# Mutations in an antibody Fv against a BolA family regulator

The target is a BolA family transcriptional regulator from Pseudomonadota.

Target sequence: MSVIISAQAMDAALRQRLAPTRLEVIDESYQHAGHAGANDSGVGTHFRVRIAGPAFDGKTRVARHRLVYDALQDFIDQGVHAIAIEVL

Starting Fv, with heavy chain (HC) and light chain (LC) each numbered sequentially: VH: QVQLVQSGAEVKKPGASVKVSCKASGYTFTRYYINWMRQAPGQGLEWMGWIRARNGDTTYADKFQGRVTFTLDTSISTAYMELSRLRSDDTAVYYCARGRNILLGPPDYWGQGTLVTVSS VL: DVVMTQSPLSLPVTLGQPASISCRSSQSYESEFYIAPLHWYLQKPGQSPQLLIYLIELRASGVPDRFSGSGSGTDFTLKISRVEAEDVGVYYCMQFLDQRATFGQGTKLEIK

Here is the predicted structure of the unmutated complex.
Amino acid sequence: MSVIISAQAMDAALRQRLAPTRLEVIDESYQHAGHAGANDSGVGTHFRVRIAGPAFDGKTRVARHRLVYDALQDFIDQGVHAIAIEVL
Amino acid sequence: QVQLVQSGAEVKKPGASVKVSCKASGYTFTRYYINWMRQAPGQGLEWMGWIRARNGDTTYADKFQGRVTFTLDTSISTAYMELSRLRSDDTAVYYCARGRNILLGPPDYWGQGTLVTVSS
Amino acid sequence: DVVMTQSPLSLPVTLGQPASISCRSSQSYESEFYIAPLHWYLQKPGQSPQLLIYLIELRASGVPDRFSGSGSGTDFTLKISRVEAEDVGVYYCMQFLDQRATFGQGTKLEIK
């Protein structure tokens, strides 16, 4: 599935798939522009997700990260290198 | 059913090139990466790089930069690895393996391996 | 360059007893906000490698629950609670760092 890689598009996907009670998606790509990769323009490669919701209840830290990554799989498929995850 | 089928064993002389194929079936080829690894006789696994089937983007391990080329034919769901200027220490079994993405999807389904023997 | 160091390199074990394999990375990706992309493979004699554990602790499909992974920072462990004959082979850790993968040297598990 082809998607537009942006904080706004990722925010929408996370709201739809995880029904969070709090959510913020921040594009941090330009902070990492020196890293390897074909899409190393400083746009669309590195993001931070700050998120809370009942979907995370009872899960380990790894399982919580897995939930977010699964919800954003199409974005990762198309070039997102790294996602920092803060479960609030 | 996911399957990766590699081309048959090859015997090469030093200085030659080899091209190994990896034909995928049972999944949407363009949604995955193909990783290439090798394993010299009695030795451990060595990662050579990956190619993104969607667009042909590649990353090569530093050791192989300049000698290895990954290519695709998406019309037949096939990935290729070509290694040039072969040396005797390139004798190894070469594997392809698919991965979903670099964050969550390590190589999960592997081909059967292709033995490449380099001898004078 | 990242170096992944496994210990022991040879692990003779009595059938039915636990086994433990260590993997150390020369660099850490672990932080409050990131999970290290650290994975474990088993290569049984004469076979291609098979994925056992991904993201430190998650079992791949079909992998028995006697296999578990743990660790943080630079130090990671694979445990087998009760070794069975089918567990014989070479175990590899692998980590992706900066879109590049590095395997450990392997740990050969044998029944003694």

All structures and effects described here are computed, and none rests on a binding measurement.

## HC L104I

HC L104I is expected to help, and this variant becomes the current lead. In CDR-H3, leucine lies against target helix residues R66 and Y69, whereas isoleucine keeps only Y69. Nearby, HC N101 gains packing against target Q73, and HC L103 against Y69. The branched side chain may seat the loop better, although LC F33 loses a backbone hydrogen bond to target H65.

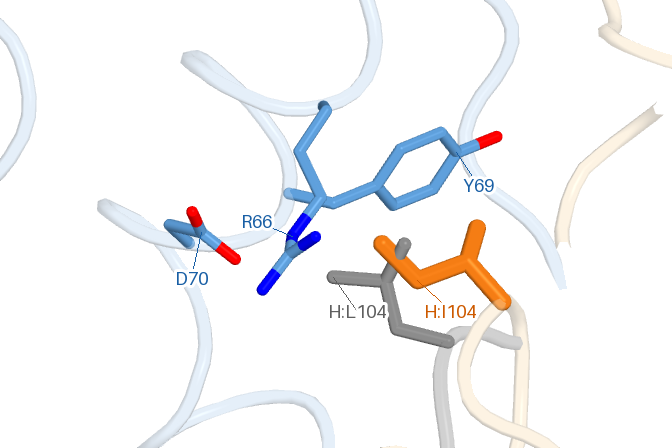
HC L104I, with the old side chain gray, the new one orange and target R66, Y69 and D70 blue. Here and below, any dashes link polar atoms that lie close in one sampled model; some don't hold up in repeat predictions, and the text doesn't count them.

## HC I104L, HC P107F and LC D98Q

With HC I104L, HC P107F and LC D98Q, the modelled interaction gets stronger, and all three are carried forward. The restored leucine still meets target Y69, the other two positions make no lasting contact before or after, and HC N101 leaves target I76. These contacts do not explain the gain.

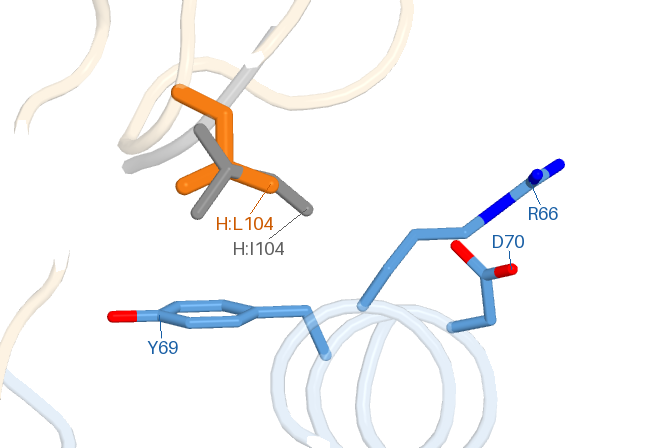
HC I104L beside target R66, Y69 and D70.

## HC R54N

HC R54N leaves the modelled interaction about the same and is not adopted. This CDR-H2 position trades packing against target Q78 for a hydrogen bond to the D77 backbone, while HC R52 adds one to the target I76 backbone. The exchange appears roughly even.

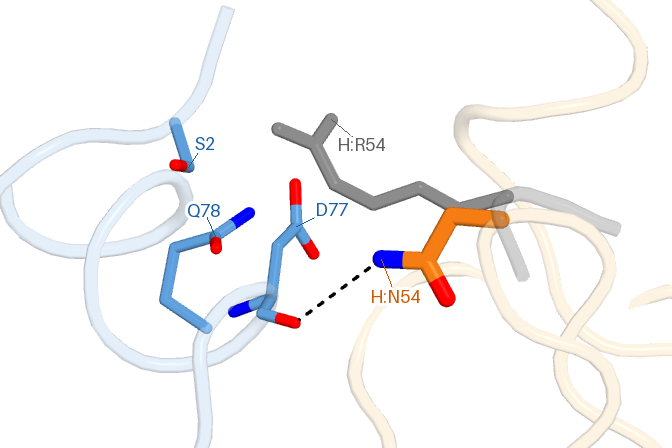
HC R54N with target S2, D77 and Q78.

## HC N101S, LC F33I and LC I35Y

Combining HC N101S, LC F33I and LC I35Y is expected to hurt greatly. In the current lead, HC N101 hydrogen-bonds to target Q73, while in CDR-L1, F33 covers target strand residues and I35 rests against target R61, V62 and H65. Tyrosine may be too bulky beside that helix, but the variant has no reliable pose in which to check this.

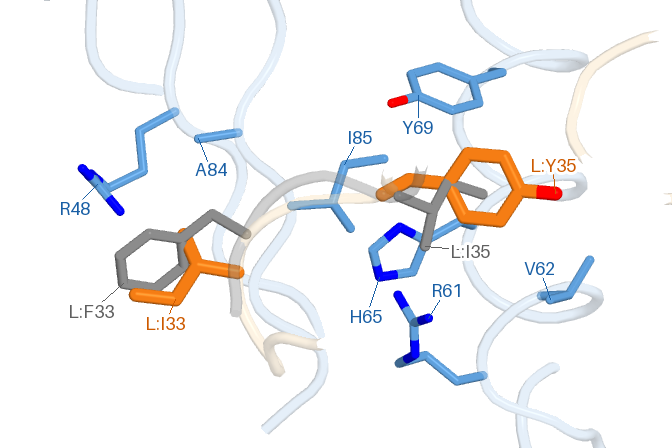
LC F33I and I35Y near target R48, R61, V62, H65 and A84.

## HC P106E

HC P106E makes the modelled interaction weaker. The CDR-H3 proline has no stable contact, and glutamate only grazes target R66. HC R100 loses its salt bridge to target D77 and approaches the similarly charged R66, while HC N101 stops packing against target Q73. This disturbance probably outweighs new salt bridges from HC R52 and R54 to target D77.

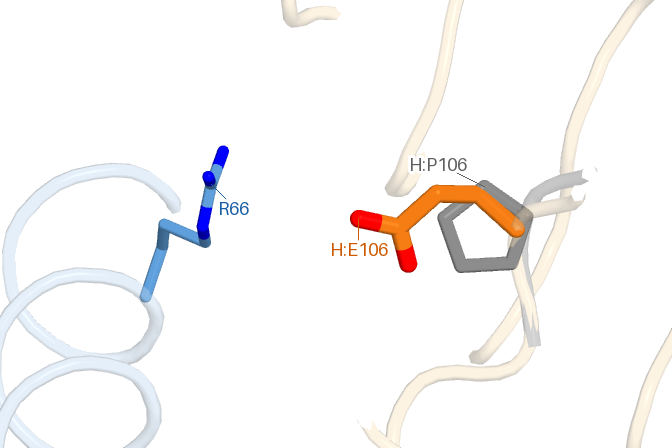
HC P106E beside target R66.

## HC R54N, LC Y29I, LC P37M and LC F96Y

Together, HC R54N, LC Y29I, LC P37M and LC F96Y are expected to help, and all four enter the current lead. HC N54 and R52 again bond to the target backbone at D77 and I76. LC M37 newly brushes target Y69, LC positions 29 and 96 still lack lasting contacts, and LC Y34 loses a backbone bond to target R61. Since HC R54N alone is neutral, the LC mutations probably contribute, though none is isolated.

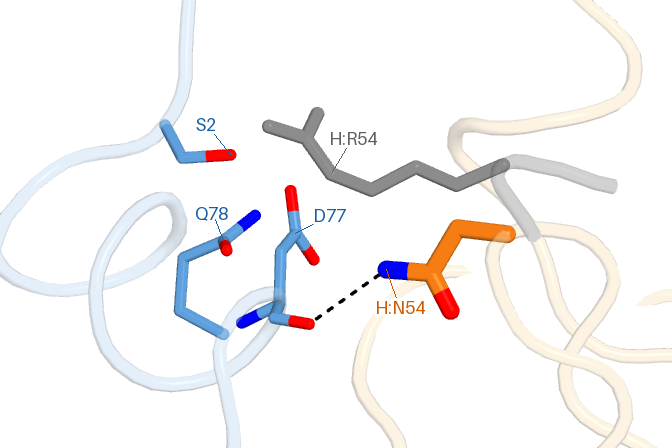
HC R54N near target S2, D77 and Q78.

## HC L104I, LC F33Y and LC L55Y

With HC L104I, LC F33Y and LC L55Y, the modelled interaction gets much weaker. The pose shifts: LC Y33 hydrogen-bonds to target E28 and H32, and its backbone pairs with I83 instead of I85. HC I104 loses target Y69, while LC Y55 keeps R66. Hydrogen bonds from HC R52, N54 and R100 are lost, suggesting that the new arrangement costs the heavy chain part of its hold.

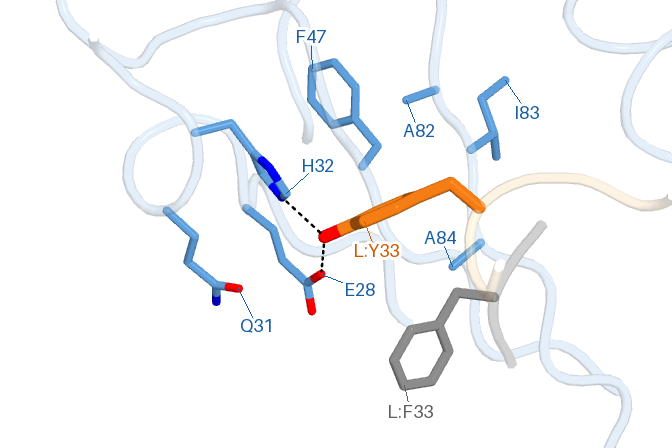
LC F33Y with target E28, H32, I83 and A84, the old binder overlaid on the new pose.

## HC L103W, LC Y34H and LC I35L

The combination of HC L103W, LC Y34H and LC I35L is expected to hurt badly. Tryptophan gains target A82 but gives up the hydrophobic I76 and I83. Histidine retains only A84 of the target A82–A84 stretch that tyrosine covers, while LC L35 keeps the same partners as isoleucine. Poorer nonpolar packing is a plausible cause.

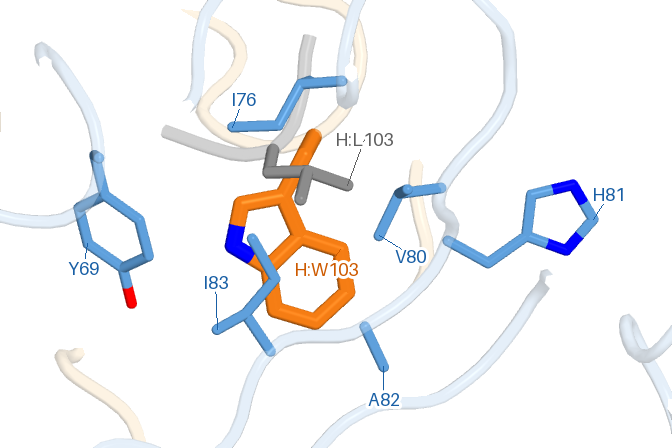
HC L103W among target Y69, I76, H81, A82 and I83.

## LC F33I, Y34W, I35T and E57K

LC F33I, Y34W, I35T and E57K make the modelled interaction far weaker, and no dependable pose emerges. The mutations replace the nonpolar run of CDR-L1 and the CDR-L2 glutamate that hydrogen-bonds to target T60. Lysine may also be unwelcome near target R61 and R66, but the effects cannot be separated.

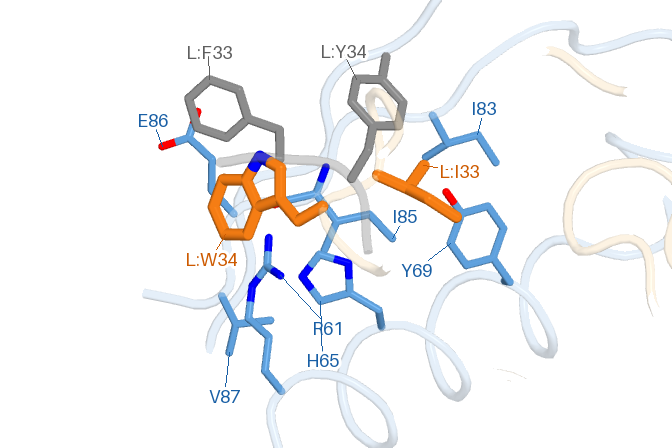
LC F33I and Y34W overlaid on the earlier design's pose, with target R61, H65, I83 and I85.

## HC L103F

HC L103F alone is expected to hurt severely. Leucine fits among target Y69, I76, H81 and I83, and phenylalanine exchanges H81 for A82. Elsewhere, HC R100 loses its backbone bond to target Q73, HC N101 its packing there, and LC L55 its contact with target R66. The rigid ring probably fits this site poorly and displaces its neighbours.

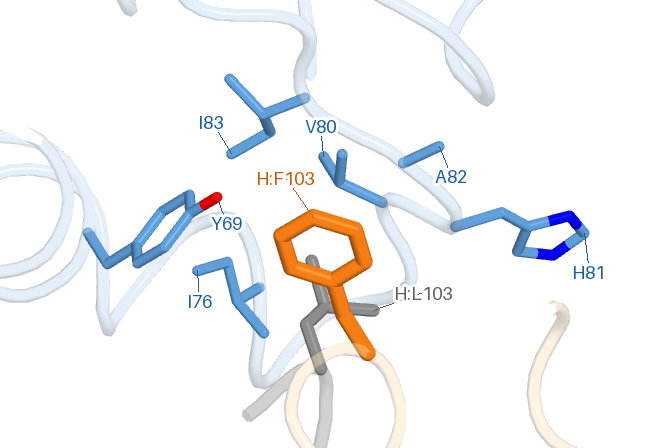
HC L103F among target Y69, I76, H81, A82 and I83.

## HC N101T

With HC N101T, the modelled interaction gets much weaker. Asparagine both hydrogen-bonds to and packs against target Q73, whereas threonine only skims Q73, I76 and D77. Although still polar, the shorter, branched side chain apparently lacks the amide's reach and geometry.

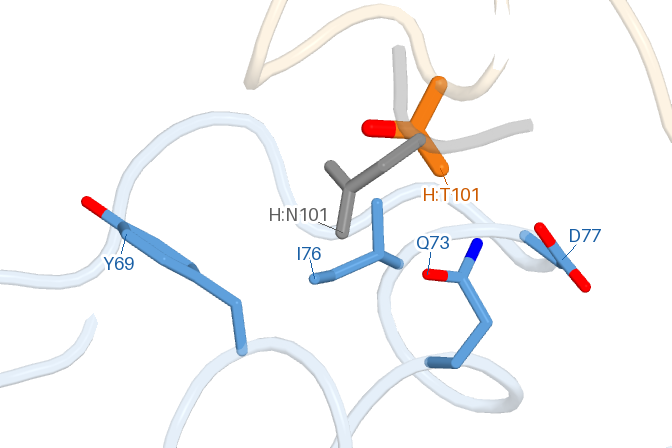
HC N101T with target Y69, Q73, I76 and D77.

## HC L104M, LC Y34V, LC I35N and LC E57N

The variant carrying HC L104M, LC Y34V, LC I35N and LC E57N has a far weaker modelled interaction and cannot be placed with confidence. In the current lead, these positions contact target Y69, the A82–A84 strand and the T60–H65 region. Shrinking LC Y34 and making LC I35 polar may remove needed hydrophobic surface.

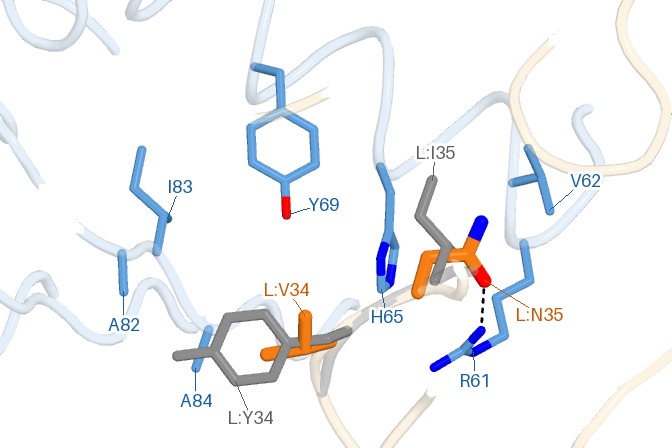
LC Y34V and I35N with target R61, V62, H65 and A82–A84.

## HC A53N, HC R100D, LC F33Y and LC M37S

Introducing HC A53N, HC R100D, LC F33Y and LC M37S is expected to hurt greatly. HC D100 loses arginine's salt bridge to target D77 and its backbone bond to Q73. LC Y33 keeps its pairing with target I85, LC S37 loses a marginal contact with Y69, and HC position 53 remains without a stable partner. Charge reversal near an acidic target residue is a likely but unproven cause, even though HC R31 gains a bridge to target D77.

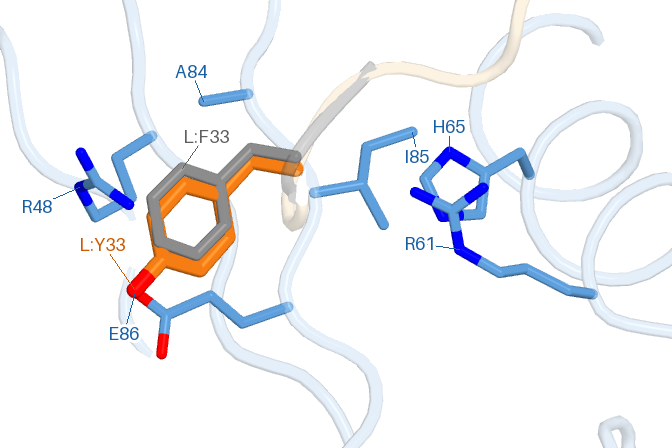
LC F33Y beside target R48, A84, I85 and E86.

## HC N54R

The reversion HC N54R is expected to make little difference, so asparagine stays. Arginine keeps the hydrogen bond to the target D77 backbone and adds packing against Q78. Either side chain seems adequate here.

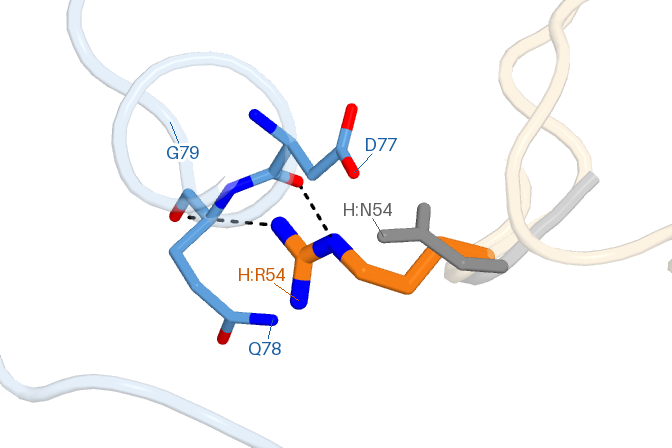
HC N54R with target D77, Q78 and G79.

## HC R100S, HC L103T and LC Y34F

With HC R100S, HC L103T and LC Y34F, the modelled interaction weakens sharply. Serine preserves the backbone bond to target Q73 but loses the packing there and the D77 salt bridge. Threonine no longer reaches target I83, and phenylalanine drops A82. Each mutation removes a contact, so all may contribute.

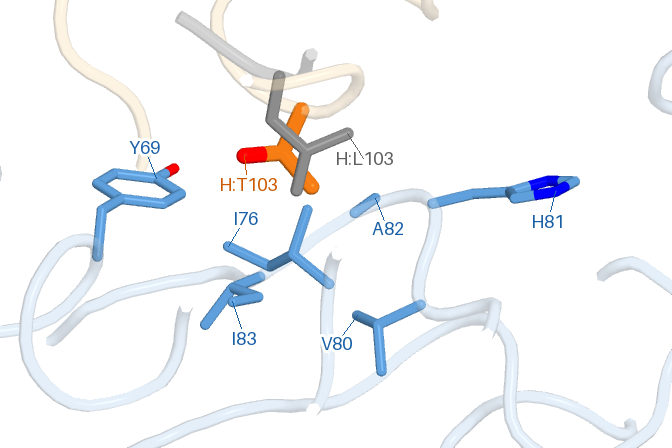
HC L103T among target Y69, I76, H81 and I83.

## LC F33S

LC F33S leaves the modelled interaction essentially unchanged and is not kept. Serine loses much of the ring's packing but retains target A84 and the backbone pairing with I85, and it hydrogen-bonds to target R48. The ring appears dispensable when these contacts are in place.

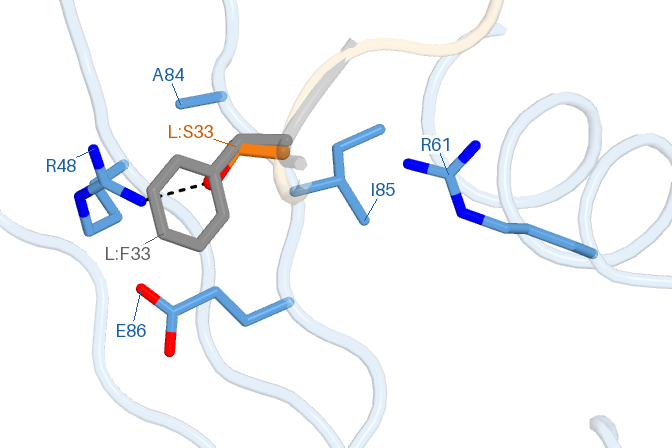
LC F33S beside target R48, A84, I85 and E86.

## The resulting design and what the target favors

The best design is the variant that introduces HC R54N with LC Y29I, P37M and F96Y, on top of HC P107F and LC D98Q. Its modelled interaction is much stronger than that of the starting Fv, and its interface is confidently predicted.

Final sequence: VH: QVQLVQSGAEVKKPGASVKVSCKASGYTFTRYYINWMRQAPGQGLEWMGWIRANNGDTTYADKFQGRVTFTLDTSISTAYMELSRLRSDDTAVYYCARGRNILLGPFDYWGQGTLVTVSS VL: DVVMTQSPLSLPVTLGQPASISCRSSQSIESEFYIAMLHWYLQKPGQSPQLLIYLIELRASGVPDRFSGSGSGTDFTLKISRVEAEDVGVYYCMQYLQQRATFGQGTKLEIK

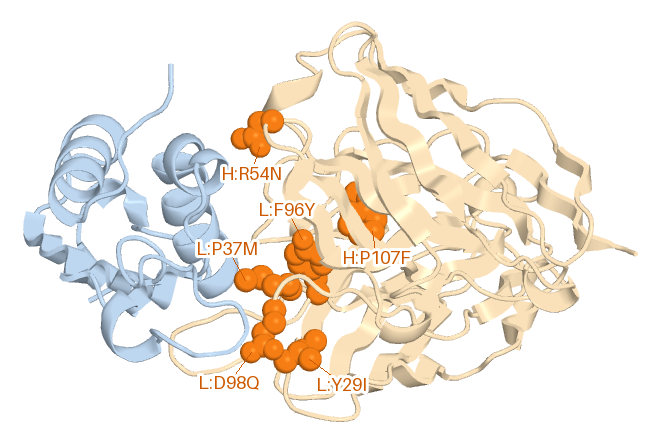
The final complex, with the target pale blue, the binder pale orange and side chains that differ from the start as orange spheres.

In CDR-H3, the predictions favor leucine at HC 103, among target Y69, I76, H81 and I83, and asparagine at HC 101, facing target Q73. Single mutations support both choices. Combined mutations also suggest keeping arginine at HC 100 opposite target D77. HC 104 can accept leucine or isoleucine, and HC 54 asparagine or arginine.

In the light chain, the predictions favor backbone pairing between LC 33 and target I85, which either phenylalanine or serine supports. With less certainty, they favor tyrosine at LC 34 on the target strand, isoleucine at LC 35 against the helix, and glutamate at LC 57 beside target T60. They argue against aromatic residues at HC 103, threonine at HC 101, acidic residues at HC 106 and probably HC 100, and replacing several of LC 33–35 at once.